# Editing a nanobody against 4-hydroxybenzoyl-CoA thioesterase

Target, 4-hydroxybenzoyl-CoA thioesterase from Micrococcaceae: MARIVVDVPMRWGDMDAYGHINNVNSVRLMEEARVHALGVPGGTGREGVPAPATFLNDVSPSTQVLVVDHRVRYLSPLEYRNVPVRVEVWIANIKAASFDVCYEFFDPVENTLCIKASTTLAFFSTETQRLLRISSDEKRRMERFSGPPVFGERKSS

Starting nanobody, numbered sequentially along its chain: QVQLQESGGGLVQAGGSLRLSCTTSGFTFSTYQLSWFRQAPGEEREFVGAISWSGGRTDYADSVKGRFTISRDNAKNTFYLQMNSLKTEDTAVYYCAKPRYSIIAKEADFFDYWGQGTQVTVSS

Backbone model:
């Protein structure tokens, strides 16, 4: 099982009035982190460098990757450093039609854990207007990068 | 060209010590987790330990915890395996390894670049 480590550029304009990366912009950073780690979704731009895990690149142009849910826990402020933030990215809770992307954000100077987060993703066909099942091959590839959920196993839903 | 070269292997009596070095080139050394593996004859490569890109986190196989220490020198593009209290079951070819991408992993199939290996033989 593996975690992918990506460096995501921060922007000076992402700061709030208190001098820290704005909580709203944490979701933008999550998006960048998962695209860097899991690939540019098919039909949405052109990669300059291959992603370490290519789950998103192989989707057809008629397939959308939907964000179903985000969860974010702020453990300490994420400070703007004029260097990229380090994000560890992995997979959890692989289901028939969805999976979770897990994130841990680290201050790139102090190496301290600042943010824990997760995103639930699903695949949607614009042609059939239905969710798509994750294939056996896709699940097998995801399992190589799977690990414990970042917030622990859920007992209540 | 990514290159990894191990050195420092040899014959040593049980209870003795050795220090292995892995000299690297062809990549930005400071951005990667680097790992040591070993392989005894007829066995698969076994994870020995890893050191994070910053040097602040280390991880070891249970069989070597407390006896082996990994360190890195980013200025010299080199990382080390200090092996103390050696046992006959530590006899193996030792490899340093690097993944293609920055990945935190213990399984050998995530590693794309390997050194030639250095033999460590522990006699009783």
């Amino acid at each position: 099982m593996a975690r992918i480590v990506v460096d995501v550029p921060m922007r000076w304009g992402d700061m709030d009035a208190y001098g820290h990366i704005n909580n709203v912009n944490s979701v933008r950073l999550m998006e960048e982190a998962r695209v860097h780690a899991l690939g540019v979704p098919g039909g949405t731009g052109r990669e300059g460098v291959p992603a370490p895990a290519t789950f998103l690149n192989d989707v057809s142009p008629s397939t959308q990757v939907l964000v179903v849910d985000h969860r974010v826990r702020y453990l300490s402020p994420l400070e703007y450093r004029n260097v990229p933030v380090r994000v560890e990215v992995w997979i959890a809770n692989i289901k028939a039609a969805s999976f979770d992307v897990c994130y841990e954000f680290f201050d790139p100077v102090e190496n301290t854990l600042c943010i824990k987060a997760s995103t639930t993703l699903a695949f949607f066909s614009t042609e059939t207007q239905r969710l798509l099942r994750i294939s056996s091959d896709e699940k097998r590839r995801m399992e190589r990068f799977s690990g414990p959920p970042v917030f622990g196993e859920r007992k209540s839903s | 060209q990514v290159q990894l070269q191990e050195s420092g292997g040899g014959l040593v009596q049980a209870g003795g010590s050795l220090r292995l070095s892995c000299t690297t080139s062809g990549f930005t050394f400071s951005t990667y987790q680097l790992s040591w593996f070993r392989q005894a004859p007829g066995e698969e490569r076994e994870f020995v330990g890893a050191i994070s890109w910053s040097g602040g986190r280390t991880d070891y196989a249970d069989s070597v915890k407390g006896r082996f220490t990994i360190s890195r020198d980013n200025a010299k593009n080199t990382f080390y395996l200090q092996m103390n209290s050696l046992k006959t079951e530590d006899t193996a070819v030792y490899y340093c390894a690097k993944p293609r991408y920055s990945i935190i992993a213990k399984e050998a199939d995530f590693f794309d670049y390997w050194g030639q290996g250095t033999q460590v033989t522990v006699s009783s």

All structures and outcomes described here are computed predictions, and none has been verified by measurement.

## The CDR2 and CDR3 contacts

The first step made Ser54Asn, Ile103Asp and Asp109Gln in the starting nanobody. Against the target, this form was predicted to perform far worse, so the starting design remained the current lead. In the lead, Ser54 rested against target Asn111, Ile103 grazed target Arg3, and Asp109 formed a salt bridge with target Arg144. The variant could not be placed reliably, leaving its contacts unknown. Neutral glutamine cannot keep a salt bridge, and aspartate puts a charge where a hydrophobic group had been. Either change could have contributed.

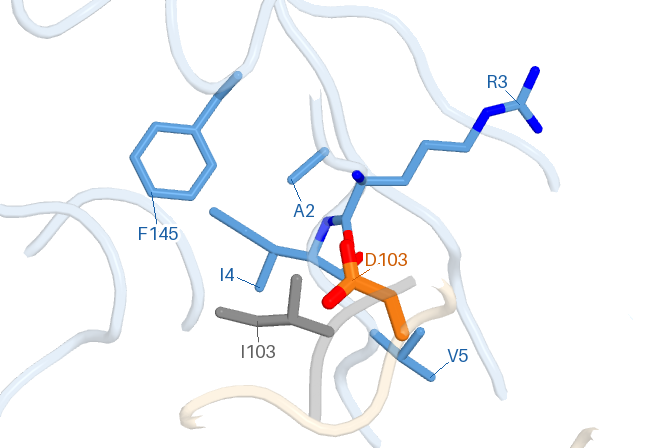
Ile103Asp laid onto the lead's pose, with the old side chain in gray, the new one in orange, and target residues including Arg3, Ile4 and Phe145 in blue. These views use one predicted model apiece and draw its polar contacts as dashes; the text goes by what most predictions agree on, which may be fewer bonds.

With Ser54Gln, Arg57Asn and Glu107Lys in place, modelled binding was weaker than for the current lead, and the edits were dropped. Besides the Ser54 contact, the lead had a salt bridge from Arg57 to target Glu88 and a hydrogen bond from Glu107 to the backbone of target Met1. No dependable pose emerged for the variant. Asparagine lacks arginine's charge and reach, and a lysine side chain cannot accept a hydrogen bond, so both polar links were plausibly lost.

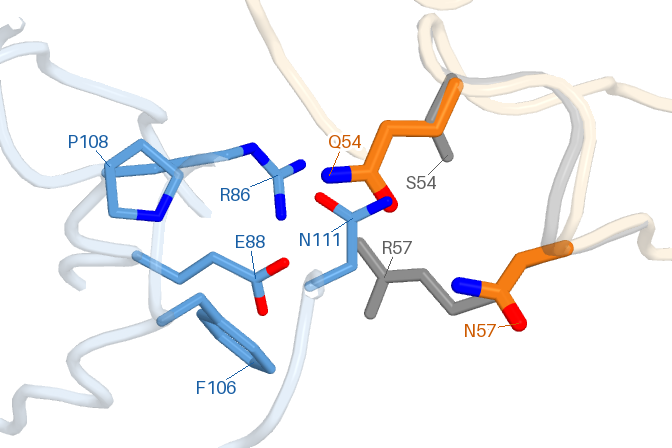
Arg57Asn and Ser54Gln laid onto the lead's pose, near target Arg86, Glu88 and Asn111.

## CDR3 along the target's N-terminal segment

The Ala105Pro variant was predicted to be a far weaker binder than the current lead and was set aside. Ala105 only brushed target Met1 and Ala2, yet with proline there the binding mode became uncertain. Proline restricts the backbone and has no amide hydrogen. It may have distorted the loop beside binder Ile104, whose backbone hydrogen-bonded to that of target Arg3.

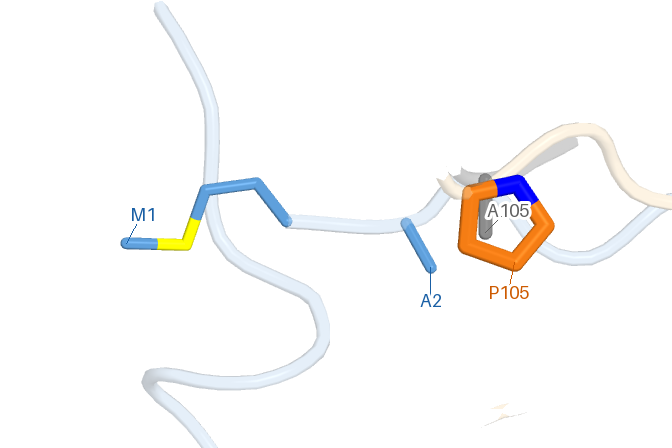
Ala105Pro laid onto the lead's pose, beside target Met1 and Ala2.

For Tyr101Gln, Ala105Thr and Phe110Arg together, the computed change in binding was a large decrease, and the lead stood. Tyr101 had lain against target Pro50 and Pro52, while Phe110 nestled among target Ala2, Arg144 and Phe145. The variant had no trustworthy placement. Aromatic rings offer broad surfaces to prolines and other rings, which flexible polar side chains replace poorly, and the new arginine might also have repelled target Arg144. These effects could not be separated from that of branching at the lightly engaged position 105.

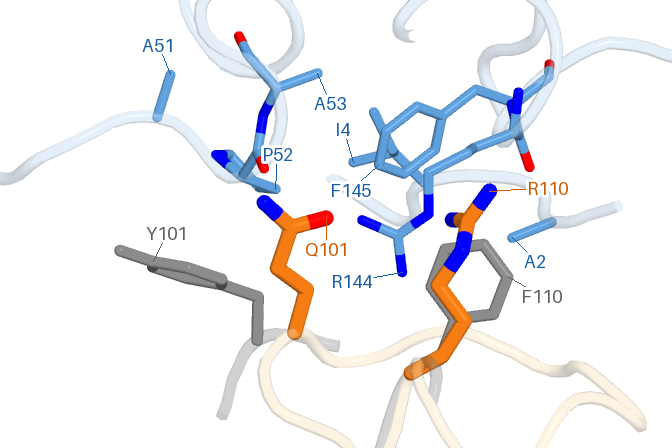
Tyr101Gln and Phe110Arg laid onto the lead's pose, with target Ala2, Pro52, Arg144 and Phe145.

The Ser102Ile form was predicted to perform on a par with the current lead and was not adopted. Both serine and isoleucine made a backbone-to-backbone hydrogen bond with target Val5. Isoleucine also packed against that valine, and binder Thr31 gained a backbone hydrogen bond to target Arg86. The position evidently had room for a hydrophobic side chain, though the added contacts brought no clear benefit.

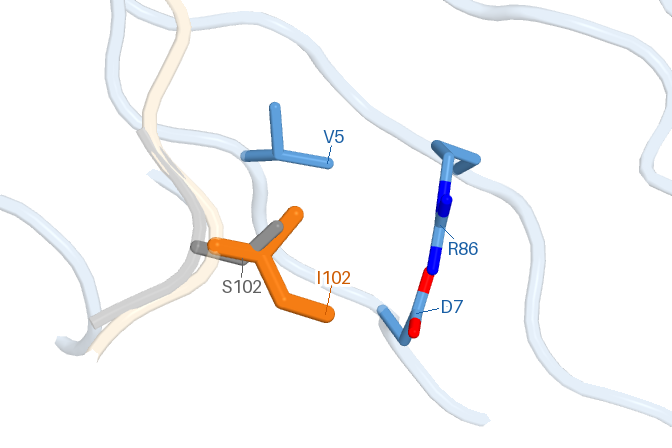
Ser102Ile with target Val5, Asp7 and Arg86.

With Arg57Lys, Ser102Glu and Ile104Tyr, binding was expected to be weaker than for the current lead, which was retained. The lead's Arg57 paired with target Glu88, and its Ser102 and Ile104 bonded to the backbone of a target strand, with Ile104 also packing against target Val5 and Glu88. The variant's contacts could not be assigned. Lysine keeps the charge but changes its geometry, glutamate adds a charge near a valine, and tyrosine needs more room than isoleucine. Any of these might have disturbed the fit.

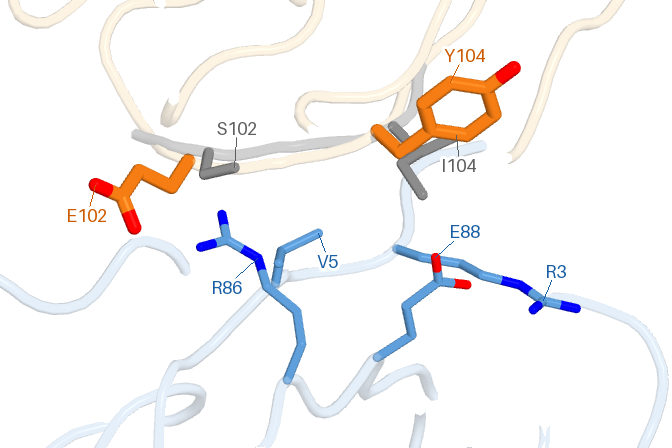
Ile104Tyr and Ser102Glu with target Arg3, Val5, Arg86 and Glu88.

The variant carrying Gln33Arg, Leu34Met and Phe110Leu was modelled as a far weaker binder than the current lead and was discarded. It settled into no clear pose. Neither Gln33 nor Leu34 had touched the target steadily, whereas Phe110 had met target Ala2, Arg144 and Phe145. Losing that ring was one plausible cause, but the two CDR1 edits could have acted indirectly on the nanobody's shape.

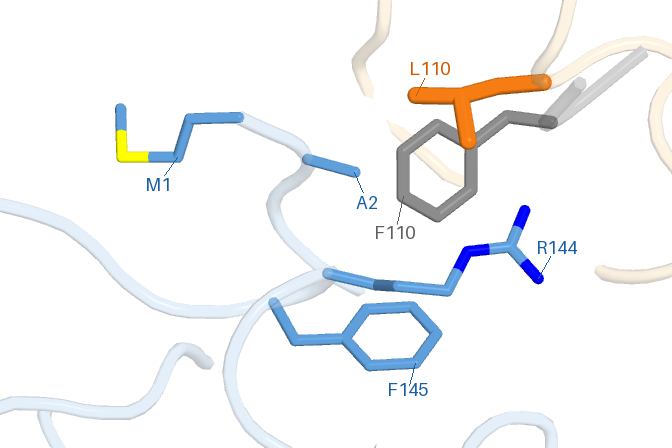
Phe110Leu with target Met1, Ala2, Arg144 and Phe145.

The next step combined Ile104Gln, Glu107Lys and Phe110Leu. Predicted binding fell sharply, and the lead was unchanged. The edits replaced the hydrophobic side chain on target Val5, the hydrogen-bond acceptor for target Met1 and the ring against target Phe145, and no reliable complex showed what took their place. Phe110Leu had again accompanied a large loss, which suggested, without proving, that the ring mattered.

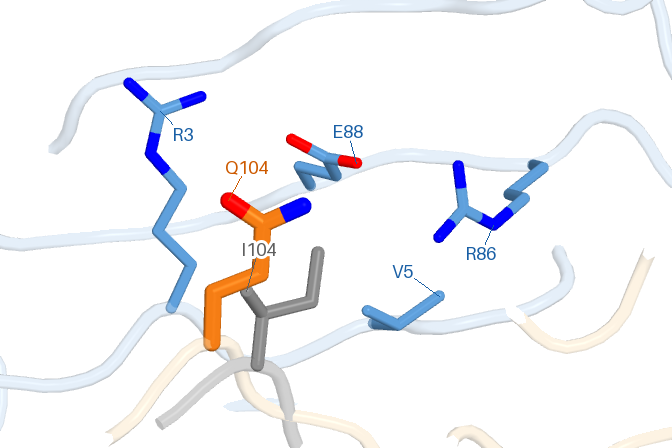
Ile104Gln laid onto the lead's pose, with target Arg3, Val5, Arg86 and Glu88.

Against the target, the Ile104Val form was predicted to perform worse than the current lead and was not kept. Isoleucine had packed against target Val5 and Glu88, while the valine variant could not be positioned with confidence. Valine is also hydrophobic and branched at the beta carbon, but it is one carbon smaller. The site therefore seemed to depend on being filled precisely.

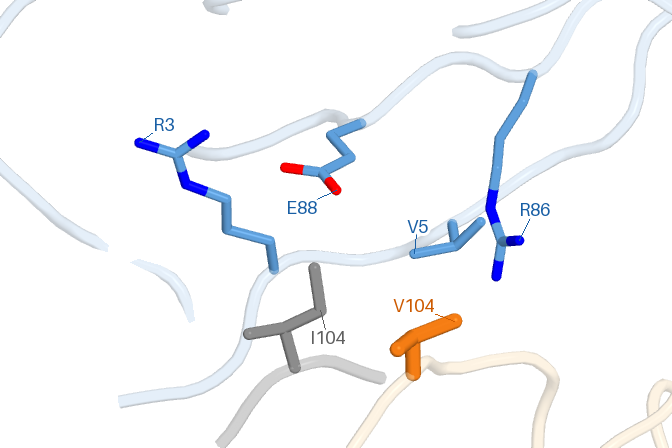
Ile104Val with target Arg3, Val5, Arg86 and Glu88.

With Ser102Ile, Ile103Leu and Glu107Gln in place, computed binding was stronger, and this variant became the current lead. Ile102 kept the backbone bond to target Val5 and added packing there. Where Ile103 had skimmed target Arg3, Leu103 lay against target Ile4. Gln107 gave up the hydrogen bond to target Met1 and made only glancing contact with that residue and target Arg144. Elsewhere, binder Thr31 gained a backbone hydrogen bond to target Arg86, and binder Trp53 reached target Val5.

Fuller hydrophobic cover of the target strand was a reasonable explanation. Since Ser102Ile alone had been neutral, the gain probably needed at least one of the other edits.

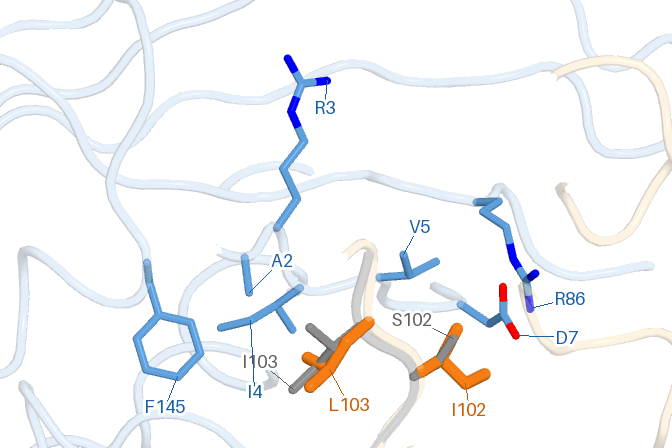
Ser102Ile and Ile103Leu with target residues including Arg3, Ile4 and Val5.

The Arg57Phe, Leu103Phe and Ile104Leu variant was predicted to be a far weaker binder than this new lead and went no further. In the lead, Arg57 bridged to target Glu88 despite lying near the like charge of target Arg3. Leu103 met target Ile4, and Ile104 packed against target Arg3, Val5 and Glu88. The variant's pose was unresolved. Phenylalanine at 57 would remove the salt bridge along with any repulsion, and the new shapes at 103 and 104 may have fitted the strand poorly.

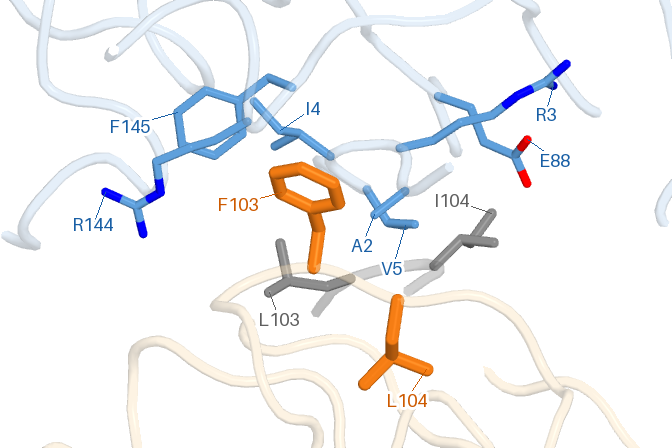
Leu103Phe and Ile104Leu with target residues including Arg3, Ile4, Val5 and Glu88.

## CDR1 and CDR2 around target Arg86 and Asn111

For Thr31Gln, the modelled change in binding was a large decrease, so threonine stayed. Thr31 had made a backbone hydrogen bond to target Arg86, and the variant yielded no credible arrangement on the target. That bond alone did not explain the sensitivity. Perhaps the longer side chain crowded its surroundings or shifted CDR1.

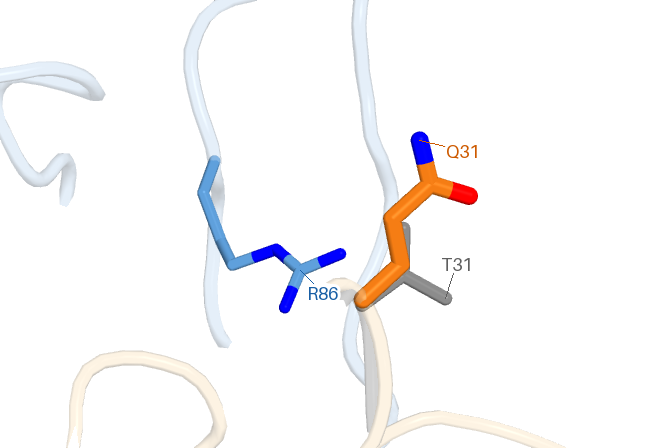
Thr31Gln laid onto the lead's pose, beside target Arg86.

The Ser52Asp form was predicted to perform better than the current lead and replaced it. Neither serine nor aspartate at this position made a steady contact with the target, so the contacts did not account for the gain. Aspartate might have steadied CDR2 or offered a longer-range attraction to target Arg86.

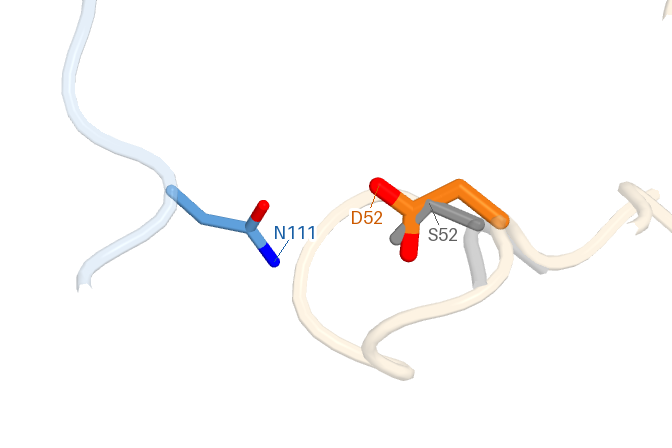
Ser52Asp with target Asn111.

With Thr31Ser in place, expected binding was about the same as for the current lead, and the edit was not taken up at this step. Serine preserved the backbone hydrogen bond to target Arg86, and binder Asp52 gained a hydrogen bond to target Asn111. Set beside the glutamine result, this suggested that position 31 needed a small residue but could spare threonine's methyl group.

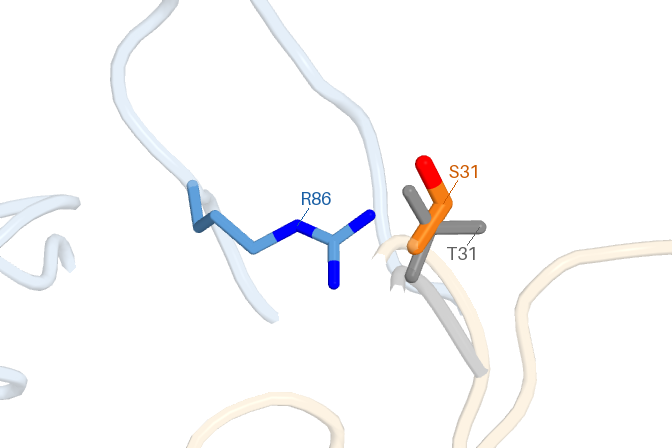
Thr31Ser with target Arg86.

The variant combining Thr31Ser, Gln33Arg and Ser54Asn was computed to be a far stronger binder and became the current lead. Ser31 kept the backbone bond to target Arg86, and Arg33, like the glutamine before it, had no lasting target contact. Ser54 had by now been hydrogen-bonding to target Asn111, and Asn54 both bonded to that residue and packed against it. Binder Tyr101 also gained a hydrogen bond to the backbone of target Pro50.

An amide can donate and accept hydrogen bonds and offers more surface than a hydroxyl, which may have suited target Asn111. Still, no single edit could take the credit. Ser54Asn and Gln33Arg had each appeared in a combination that fared far worse, a reminder that a group's result need not apply to each member.

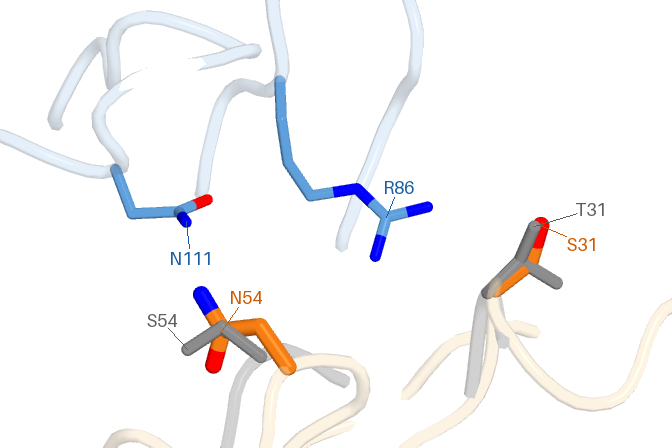
Ser54Asn and Thr31Ser with target Arg86 and Asn111.

For Trp53Arg, the predicted change in binding was a decrease, and the lead kept its tryptophan. The ring had lain against target Val5 and Arg86. Arginine instead formed a salt bridge with target Asp7 while sitting close to the positive charge of target Arg86. Binder Asp52 gained a salt bridge to that same arginine, but binder Ser31 lost its bond to it, and binder Arg57 now lay near it instead of near target Arg3. The new salt bridges apparently did not repay the lost packing and the crowding of positive charges.

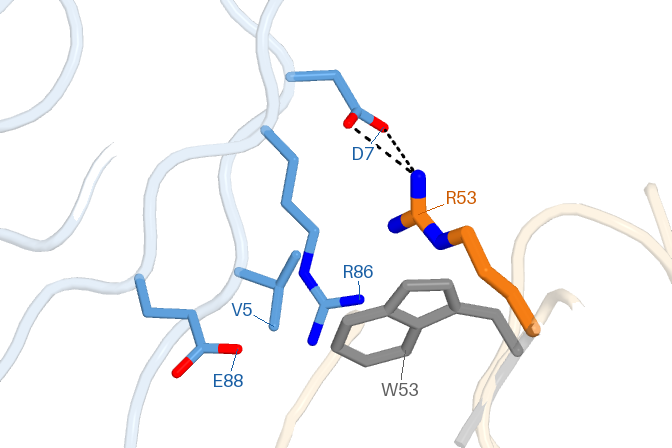
Trp53Arg with target Val5, Asp7, Arg86 and Glu88.

## CDR3 against target Arg3, Val5 and Glu88

Against the target, the Ile104Trp form was predicted to perform far worse than the current lead and was rejected. Ile104 had bonded to the backbone of target Arg3 and packed among target Arg3, Val5 and Glu88, while the tryptophan variant found no well-defined pose. Its bulk may have held the two backbones apart. With the smaller valine also unfavorable, shape appeared to matter more here than hydrophobicity alone.

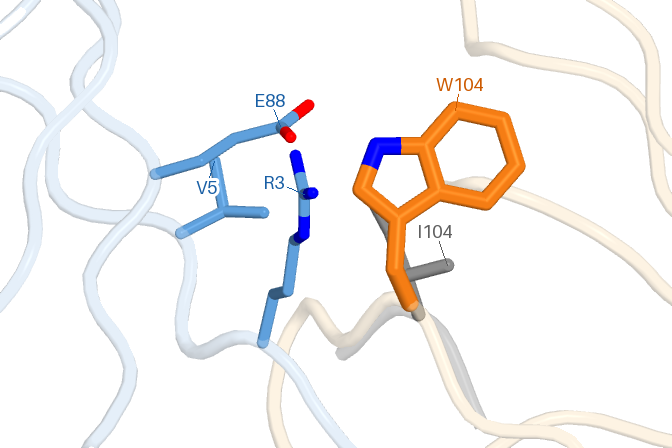
Ile104Trp with target Arg3, Val5 and Glu88.

## The whole interface

The best design overall carried Thr31Ser, Gln33Arg, Ser52Asp, Ser54Asn, Ser102Ile, Ile103Leu and Glu107Gln. It was predicted to bind far better than the starting nanobody, and its interface was modelled with confidence.

Final sequence: QVQLQESGGGLVQAGGSLRLSCTTSGFTFSSYRLSWFRQAPGEEREFVGAIDWNGGRTDYADSVKGRFTISRDNAKNTFYLQMNSLKTEDTAVYYCAKPRYILIAKQADFFDYWGQGTQVTVSS

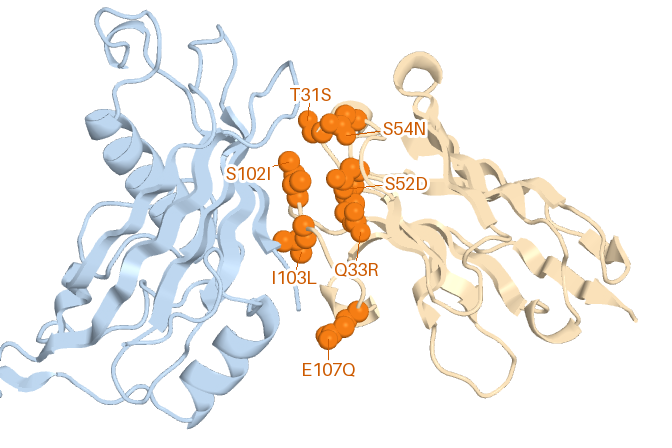
The whole final complex, with the target in pale blue, the binder in pale orange and the side chains that differ from the start as orange spheres.

The predictions favored a binder whose CDR3 paired with the target's N-terminal strand, through backbone bonds from positions 102 and 104 to target Val5 and Arg3. Aliphatic side chains covered that strand, with isoleucine at 102, leucine at 103 and especially isoleucine at 104, where every variant with a replacement fared worse. Around this core, the favored design kept aromatic rings: Trp53 on target Val5 and Arg86, Tyr101 on target Pro50 to Pro52, and Phe110 on target Ala2, Arg144 and Phe145.

It also retained salt bridges from Arg57 to target Glu88 and from Asp109 to target Arg144, although these binder positions, like 101 and 110, were only edited in groups. The predictions further favored a small residue at 31, aspartate at 52, and Asn54 facing target Asn111 in the company of Ser31 and Arg33.

The clearest things to avoid, judging by predictions for single edits, were glutamine at 31, arginine in place of Trp53, a smaller or much bulkier side chain at 104, and proline at 105, where the favored alanine rested against target Ala2.